# Mutating a minibinder against a Devosia DUF3828 protein

The surface covered by this 80-residue helical minibinder consisted mostly of loops, with exposed aromatic rings beside small and polar side chains. It belongs to a DUF3828 domain-containing protein from Devosia sp. All complexes described here were modeled, so every binding outcome is a prediction, not a measurement.

Target: MRPVITTILFSTLCLPAAAQPVTLTPQQVGQIFCIARLGNDMAPVGGLLTADLAATISAAEARNEEVRRGHPDEKPPLGDGIPWQAFPDYADQCEAGKVTFMMDEARVALDYAFTTYPDAGFTDTLSLRLVEDPLGTRVWRIDDIAYANGANLRAALASAFLD

Starting binder: GDEEFEEVMKKYFRIKGHLDEAMRLGNLDWSIIQAKFIVSMLSYHLKNTDFTPEQRRILEEKLAEVRRILAELEAEKARQ

Here is the predicted structure of the unmutated complex.
Amino acid sequence: MRPVITTILFSTLCLPAAAQPVTLTPQQVGQIFCIARLGNDMAPVGGLLTADLAATISAAEARNEEVRRGHPDEKPPLGDGIPWQAFPDYADQCEAGKVTFMMDEARVALDYAFTTYPDAGFTDTLSLRLVEDPLGTRVWRIDDIAYANGANLRAALASAFLD
Amino acid sequence: GDEEFEEVMKKYFRIKGHLDEAMRLGNLDWSIIQAKFIVSMLSYHLKNTDFTPEQRRILEEKLAEVRRILAELEAEKARQ
């Protein structure tokens, strides 16, 4: 008597690997900002701005260029560009420091230092907002810079063209 | 030399302008930051750069002035 062997089709559902979106922490946003400052190249930061801040900066750059073209013998209001930091000289050290969280906001310290002038450091603060990207992912974006002198980037851009 | 002296003096006047404005606005912490930069910068260059006797006298006079300003600013901060 021959045994009947029935092969049952196995149906192993291979669950799709959940692709977690890779997002930057506030600390990592600050680290990238420091790299850009030390390299004197703000291109890496362009994608890390809120849409509103990016538009504000773009408008200020355009207005500065318009003034430059109209008055070529005069220094334009923003001079050499966007005032990304409080102190006029570039520091040779920059570190992302303390992070403070507040709901959909975060603040990241940017600790600037000068190797040659060890007592001359200062701290600016990135103001970050948690926003939704086009894919619905919540991401940290730079919405302002609070300078060590108590002013801020948005106010500096708004006031540059008042006369 | 004269090139180094000119560069130090340009930096001094730029930051002294920031210090004077910060003090005028009553921004104590920002004033202290500016004053510390000047003291550190002048101290470094006086120690590490050959200046003429007249250049050295000028820089030492400015350093002494800013040290007095810094001491007054720090005393004011300690009272807050």
């Amino acid at each position: 008597m021959r045994p009947v062997i029935t092969t049952i089709l196995f149906s192993t559902l291979c669950l799709p690997a959940a692709a977690q979106p890779v997002t930057l922490t506030p600390q990592q946003v600050g680290q990238i900002f420091c790299i850009a400052r030390l390299g004197n190249d703000m291109a890496p930061v362009g994608g890390l701005l809120t849409a509103d801040l990016a538009a504000t900066i773009s408008a200020a750059e355009a207005r500065n260029e318009e003034v430059r073209r109209g008055h070529p013998d005069e220094k334009p209001p923003l001079g050499d560009g966007i005032p990304w930091q409080a102190f006029p000289d570039y520091a040779d050290q920059c570190e992302a420091g303390k992070v403070t969280f507040m709901m959909d906001e975060a603040r990241v310290a940017l600790d600037y230092a000068f190797t040659t002038y060890p007592d001359a450091g200062f701290t600016d603060t990135l103001s970050l907002r948690l926003v939704e990207d086009p894919l619905g992912t919540r991401v940290w974006r730079i919405d302002d810079i609070a300078y060590a002198n108590g002013a801020n980037l948005r106010a500096a851009l708004a006031s540059a063209f008042l006369d | 030399g004269d090139e180094e002296f000119e560069e130090v003096m340009k930096k001094y006047f730029r930051i002294k302008g920031h210090l004077d404005e910060a003090m005028r606005l009553g921004n104590l912490d920002w004033s202290i930051i500016q004053a510390k930069f000047i003291v550190s910068m002048l101290s470094y260059h006086l120690k590490n750069t050959d200046f003429t006797p007249e250049q050295r006298r000028i820089l030492e006079e400015k350093l002494a002035e800013v040290r007095r300003i810094l001491a007054e600013l720090e005393a004011e901060k300690a009272r807050q």

The binder's second helix initially supplied most of the interface, running from Trp30, near target Phe87 and Asn149, to His45, at target Tyr117. The first helix contributed Lys11, Arg14 and Ile15. Mutations always refer to the binder, and each variant was built from and compared with the best design so far.

## N27E/Y44T

N27E/Y44T made predicted binding much weaker, and no reliable pose emerged. Binder loop residue Asn27 had hydrogen-bonded to the backbone of target Asn149, while Tyr44 lay against target Thr116 and Tyr117. Threonine offers far less surface than tyrosine, although either mutation could have been responsible.

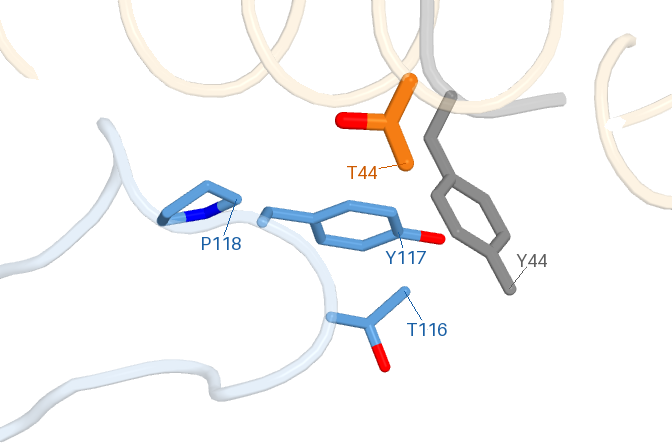
Y44T beside target Thr116, Tyr117 and Pro118, with the old side chain gray, the new one orange and target residues blue. In every panel, a dashed line is a polar contact in that particular model; the description keeps to bonds found in a majority of the models.

## K11N/W30E

With K11N/W30E, predicted binding was far weaker and the placement uncertain. Binder Lys11 had hydrogen-bonded to target Tyr117, and Trp30 had covered target Ala86, Phe87, Ala148 and Asn149. A charged glutamate probably suited that largely nonpolar patch poorly, and asparagine lacks lysine's reach.

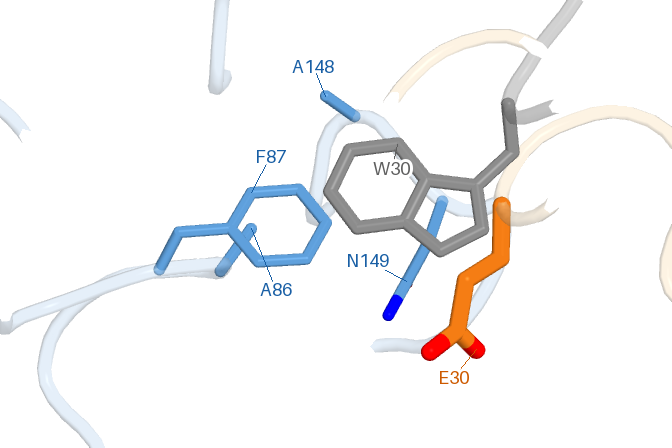
W30E with target Ala86, Phe87, Ala148 and Asn149.

## G1S/F37Y/T49D

G1S/F37Y/T49D gave stronger predicted binding and became the best design so far. Binder Tyr37 kept phenylalanine's contacts with target Phe87, Phe114, Tyr117 and Ala120, and added a hydrogen bond to target Asp89. That made it the likeliest contributor, since loop positions 1 and 49 had no lasting target contact before or after.

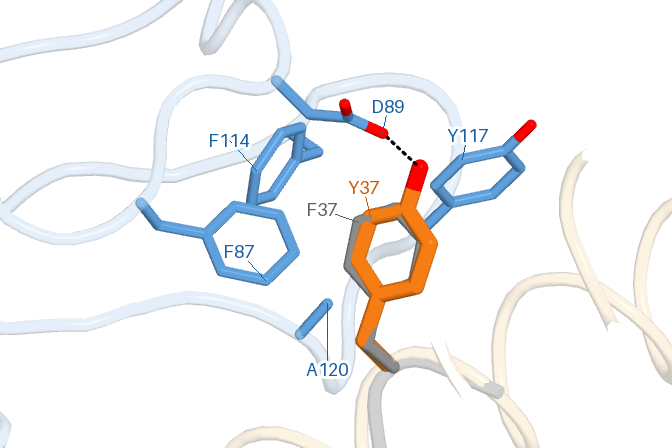
F37Y among target Phe87, Asp89, Phe114, Tyr117 and Ala120.

## I15V/Y37H/M41I

Predicted binding was weaker for I15V/Y37H/M41I. The binder's shorter Val15 only grazed target Phe87, and His37 lost the hydrogen bond to target Asp89 and the contact with Tyr117. Ile41 still met that tyrosine, as methionine had. Binder Arg14 and His18 gained contacts, but Ile33 left target Phe122 and Ser40 left target Asp119. The smaller side chains may have filled the interface less well.

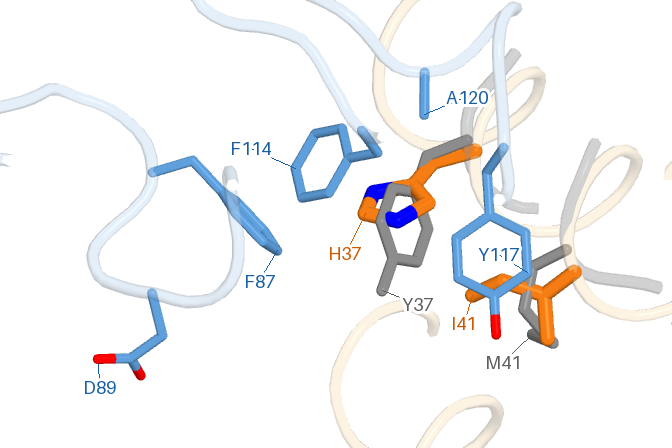
Y37H and M41I with target Phe87, Asp89, Phe114, Tyr117 and Ala120.

## K11I/I15V/I33K

K11I/I15V/I33K weakened predicted binding sharply, leaving no trustworthy arrangement. Isoleucine could not replace binder Lys11's hydrogen bond to target Tyr117, and valine shortened the side chain facing target Phe87. Lys33 introduced a charge where isoleucine had touched target Phe122. Any of these could have hurt.

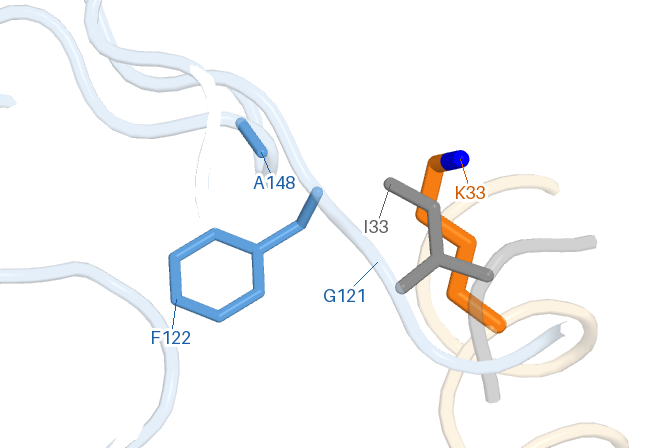
I33K near target Gly121, Phe122 and Ala148.

## Y12H/Y37H/S40G

For Y12H/Y37H/S40G, predicted binding was much weaker and the pose unresolved. Binder Tyr12 had made no consistent target contact, but Ser40 had touched target Tyr117 and hydrogen-bonded to the backbone of Asp119. Glycine removed that side chain and can destabilize a helix, perhaps compounding the loss of Tyr37.

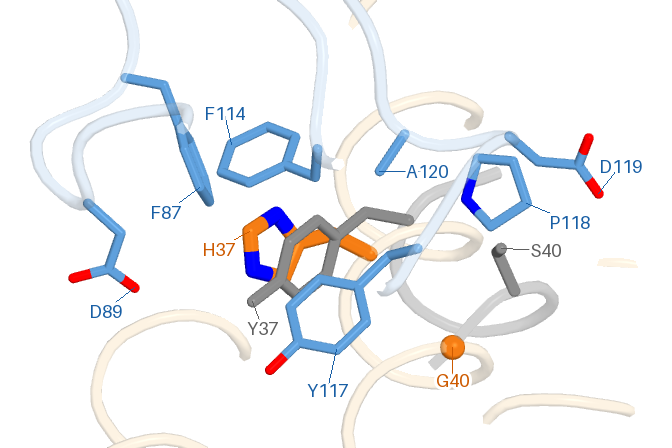
Y37H and S40G with target Phe87, Asp89, Phe114 and the Tyr117–Ala120 loop segment.

## R14K/Y37H/S40F

R14K/Y37H/S40F also left predicted binding far weaker, without a dependable complex. Lysine retained the charge with which binder Arg14 had paired with target Asp89. Phenylalanine, however, may have been too bulky for serine's place beside target Tyr117 and Asp119, and Y37H again removed the tyrosine hydroxyl.

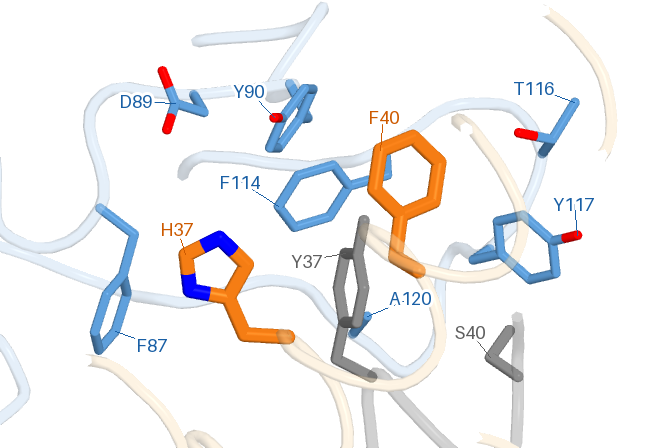
Y37H and S40F with target Phe87, Asp89, Tyr90, Phe114, Thr116, Tyr117 and Ala120.

## K11Y/Q34I/H45V

Much weaker predicted binding followed K11Y/Q34I/H45V, and the binder could not be placed with confidence. Binder Lys11 and His45 had both hydrogen-bonded to target Tyr117, so replacing them together plausibly disrupted that end of the site. The effect of isoleucine at position 34, where glutamine had met target Phe87, could not be separated.

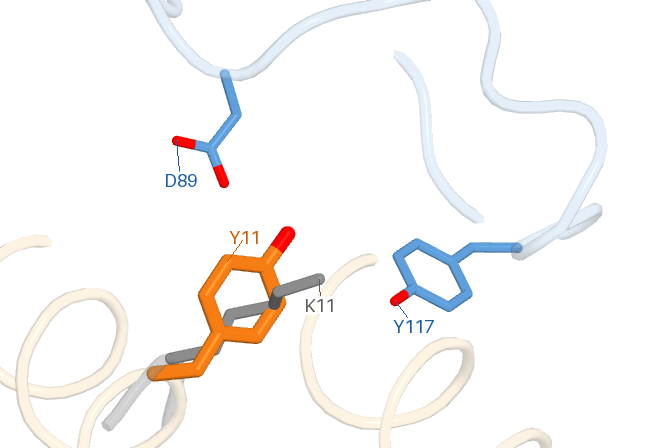
K11Y near target Asp89 and Tyr117, with the variant superimposed on the earlier design's pose.

## N27S/S40H/Y44H

N27S/S40H/Y44H produced a large weakening of predicted binding and no settled pose. Serine shortened the binder side chain that had reached the backbone of target Asn149. Along the target's Thr116–Asp119 stretch, His40 added bulk and His44 offered a smaller ring, possibly spoiling the fit.

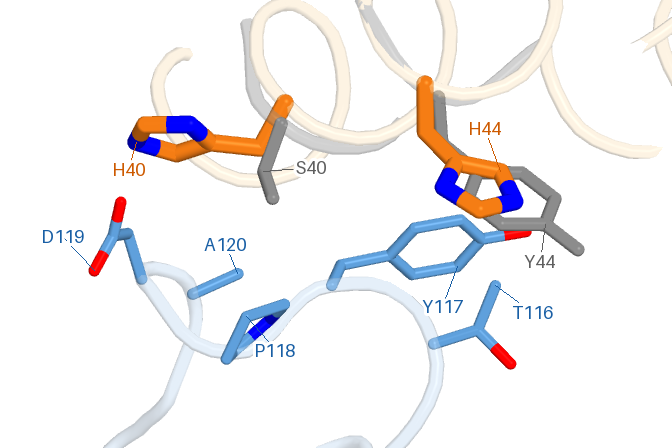
S40H and Y44H along target Thr116 through Ala120.

## R14H/I15L

Predicted binding came out weaker with R14H/I15L. Binder His14 gave up the salt bridge to target Asp89 and found no stable replacement, while Leu15 still rested on target Phe87. Binder Ser40 also lost its hold on target Asp119. Which difference mattered was unclear.

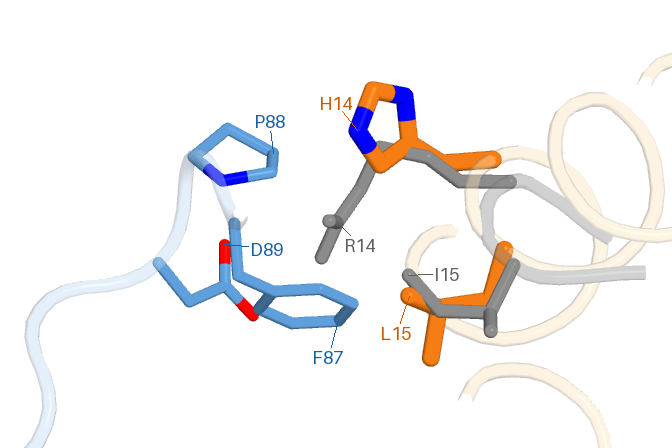
R14H and I15L beside target Phe87, Pro88 and Asp89.

## R14G/I33V/Q34L

R14G/I33V/Q34L made predicted binding much stronger, and this variant took over as the best design so far. Binder Leu34 touched target Pro88 as well as Phe87, and Val33 met Phe87 where isoleucine had met Phe122. On the first helix, Ile15 shifted from target Phe87 to Pro88, which His18 also reached.

The Asp89 salt bridge and binder Ser40's bond to target Asp119 both disappeared, so neither was essential, and their loss alone hardly explained the previous result. Nonpolar leucine plausibly suited the target's phenylalanine and proline rings, and removing arginine may have let the first helix settle against Pro88.

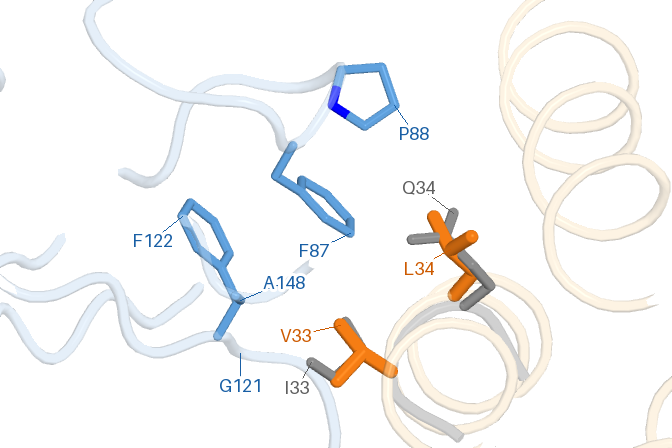
I33V and Q34L with target Phe87, Pro88, Gly121, Phe122 and Ala148.

## G14R/S40G/M41F

G14R/S40G/M41F yielded far weaker predicted binding. Binder Arg14 restored the salt bridge to target Asp89, but Ile15 and His18 left target Pro88, consistent with arginine competing with that packing. Binder Phe41 kept contact with target Tyr117, whereas Gly40 hardly reached it and Lys11 lost its hydrogen bond there. New contacts from binder Trp30 and Lys36 evidently did not compensate.

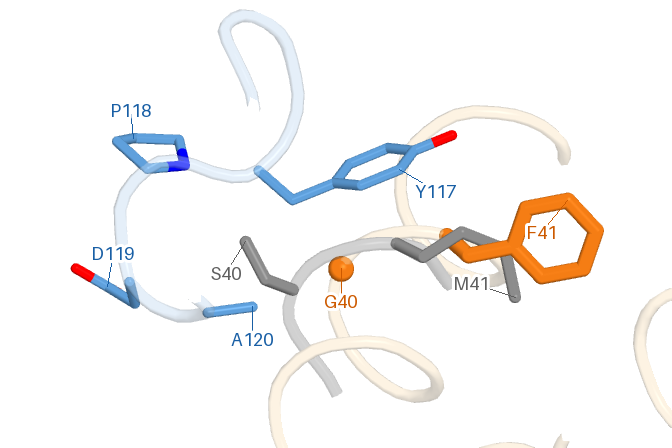
S40G and M41F beside target Tyr117, Pro118, Asp119 and Ala120.

## K36T/Y37F

Under K36T/Y37F, predicted binding became much weaker. The binder moved to a different pose, with Thr36 against target Ile32 and Phe37 against target Ile35, Ala36 and Pro44. Binder Lys36 had only brushed target Asp119, which made the lost hydrogen bond from Tyr37 to target Asp89 the likelier cause. Still, phenylalanine had occupied the original site in the starting design, so the hydroxyl alone did not explain the move.

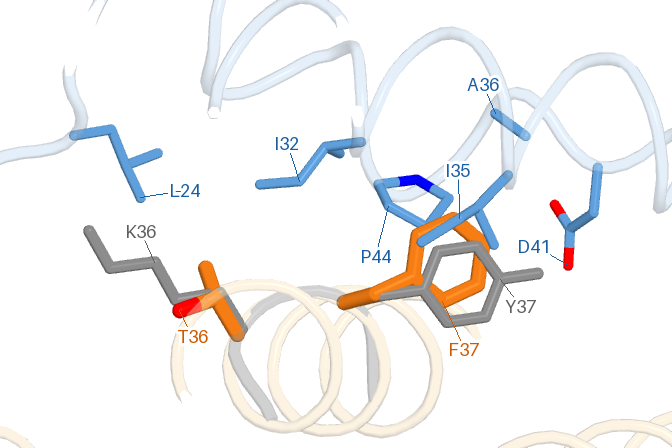
Y37F and K36T near target Leu24, Ile32, Ile35, Ala36, Asp41 and Pro44, with the earlier binder superimposed on the variant's pose.

## L34K/Y37Q/S40R

L34K/Y37Q/S40R left predicted binding much weaker, with no credible docking position. Binder Lys34 put a charge where leucine had covered target Phe87 and Pro88, Gln37 removed the central aromatic ring, and Arg40 added bulk beside target Tyr117. Each was a plausible mismatch.

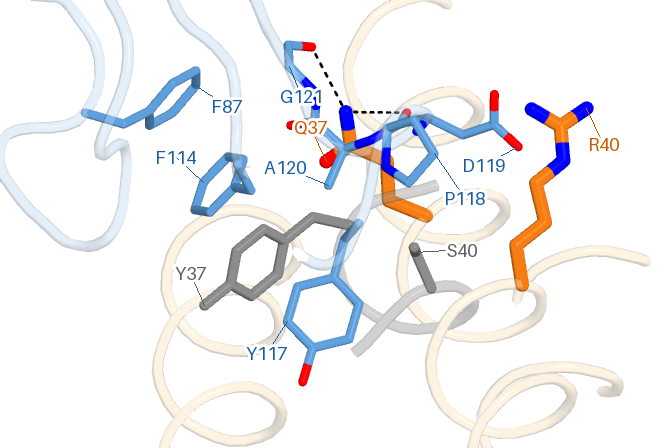
Y37Q and S40R with target Phe87, Phe114 and Tyr117 through Gly121.

## I15M/V33I

Stronger predicted binding came with I15M/V33I, and both mutations were kept. Binder Met15 touched target Phe87 and Pro88, where isoleucine had reached only the proline, probably helped by its longer, flexible chain. Binder Ile33 maintained valine's contact with target Phe87 and offered slightly more nonpolar surface. Either could have contributed.

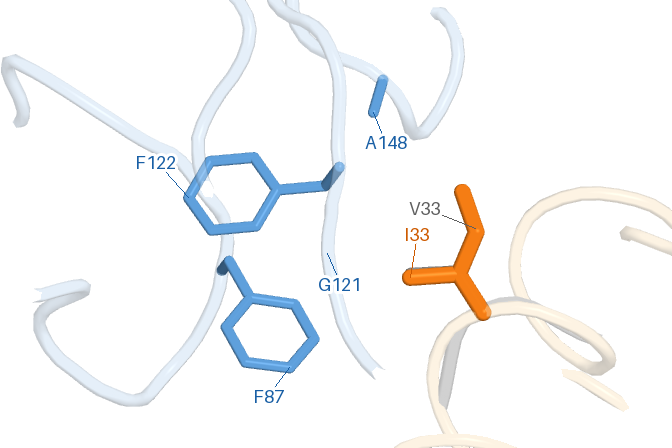
V33I near target Phe87, Gly121, Phe122 and Ala148.

## The resulting design

That variant was the best overall, with a confidently modeled interface and much stronger predicted binding than the start. It carried G1S/R14G/I15M/Q34L/F37Y/T49D, position 33 having returned to isoleucine.

Final binder: SDEEFEEVMKKYFGMKGHLDEAMRLGNLDWSIILAKYIVSMLSYHLKNDDFTPEQRRILEEKLAEVRRILAELEAEKARQ

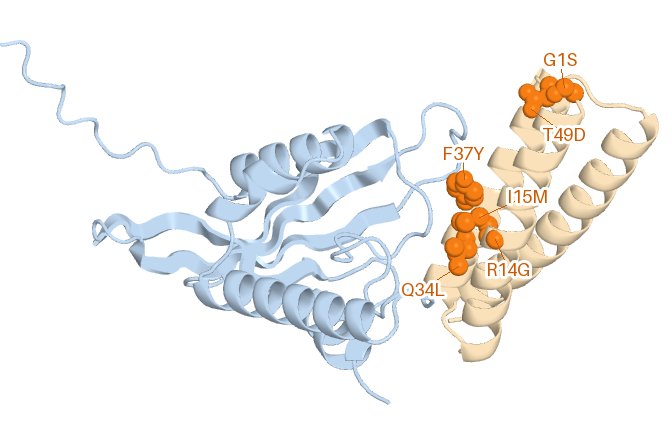
The final complex, with the target pale blue, the binder pale orange and side chains that differ from the start as orange spheres.

## What this target wants

The predictions favored nonpolar coverage of target Phe87 and Pro88, supplied by binder Met15, Ile33 and Leu34, with His18 alongside and the large Trp30 ring extending toward target Ala148. At binder position 37 they favored tyrosine, which combined aromatic contacts with a hydrogen bond to target Asp89.

Around target Tyr117, the preferred designs kept hydrogen-bonding Lys11 and His45, a small Ser40, nonpolar Met41 and aromatic Tyr44. Binder Asn27 held the backbone of target Asn149 at the other end.

The predictions argued against charges at binder positions 30, 33 and 34, glycine or bulky residues at 40, and replacing Tyr37. Glycine at 14 accompanied stronger predicted binding than arginine, despite the lost salt bridge. Because every variant combined mutations, these single-position preferences remain inferences.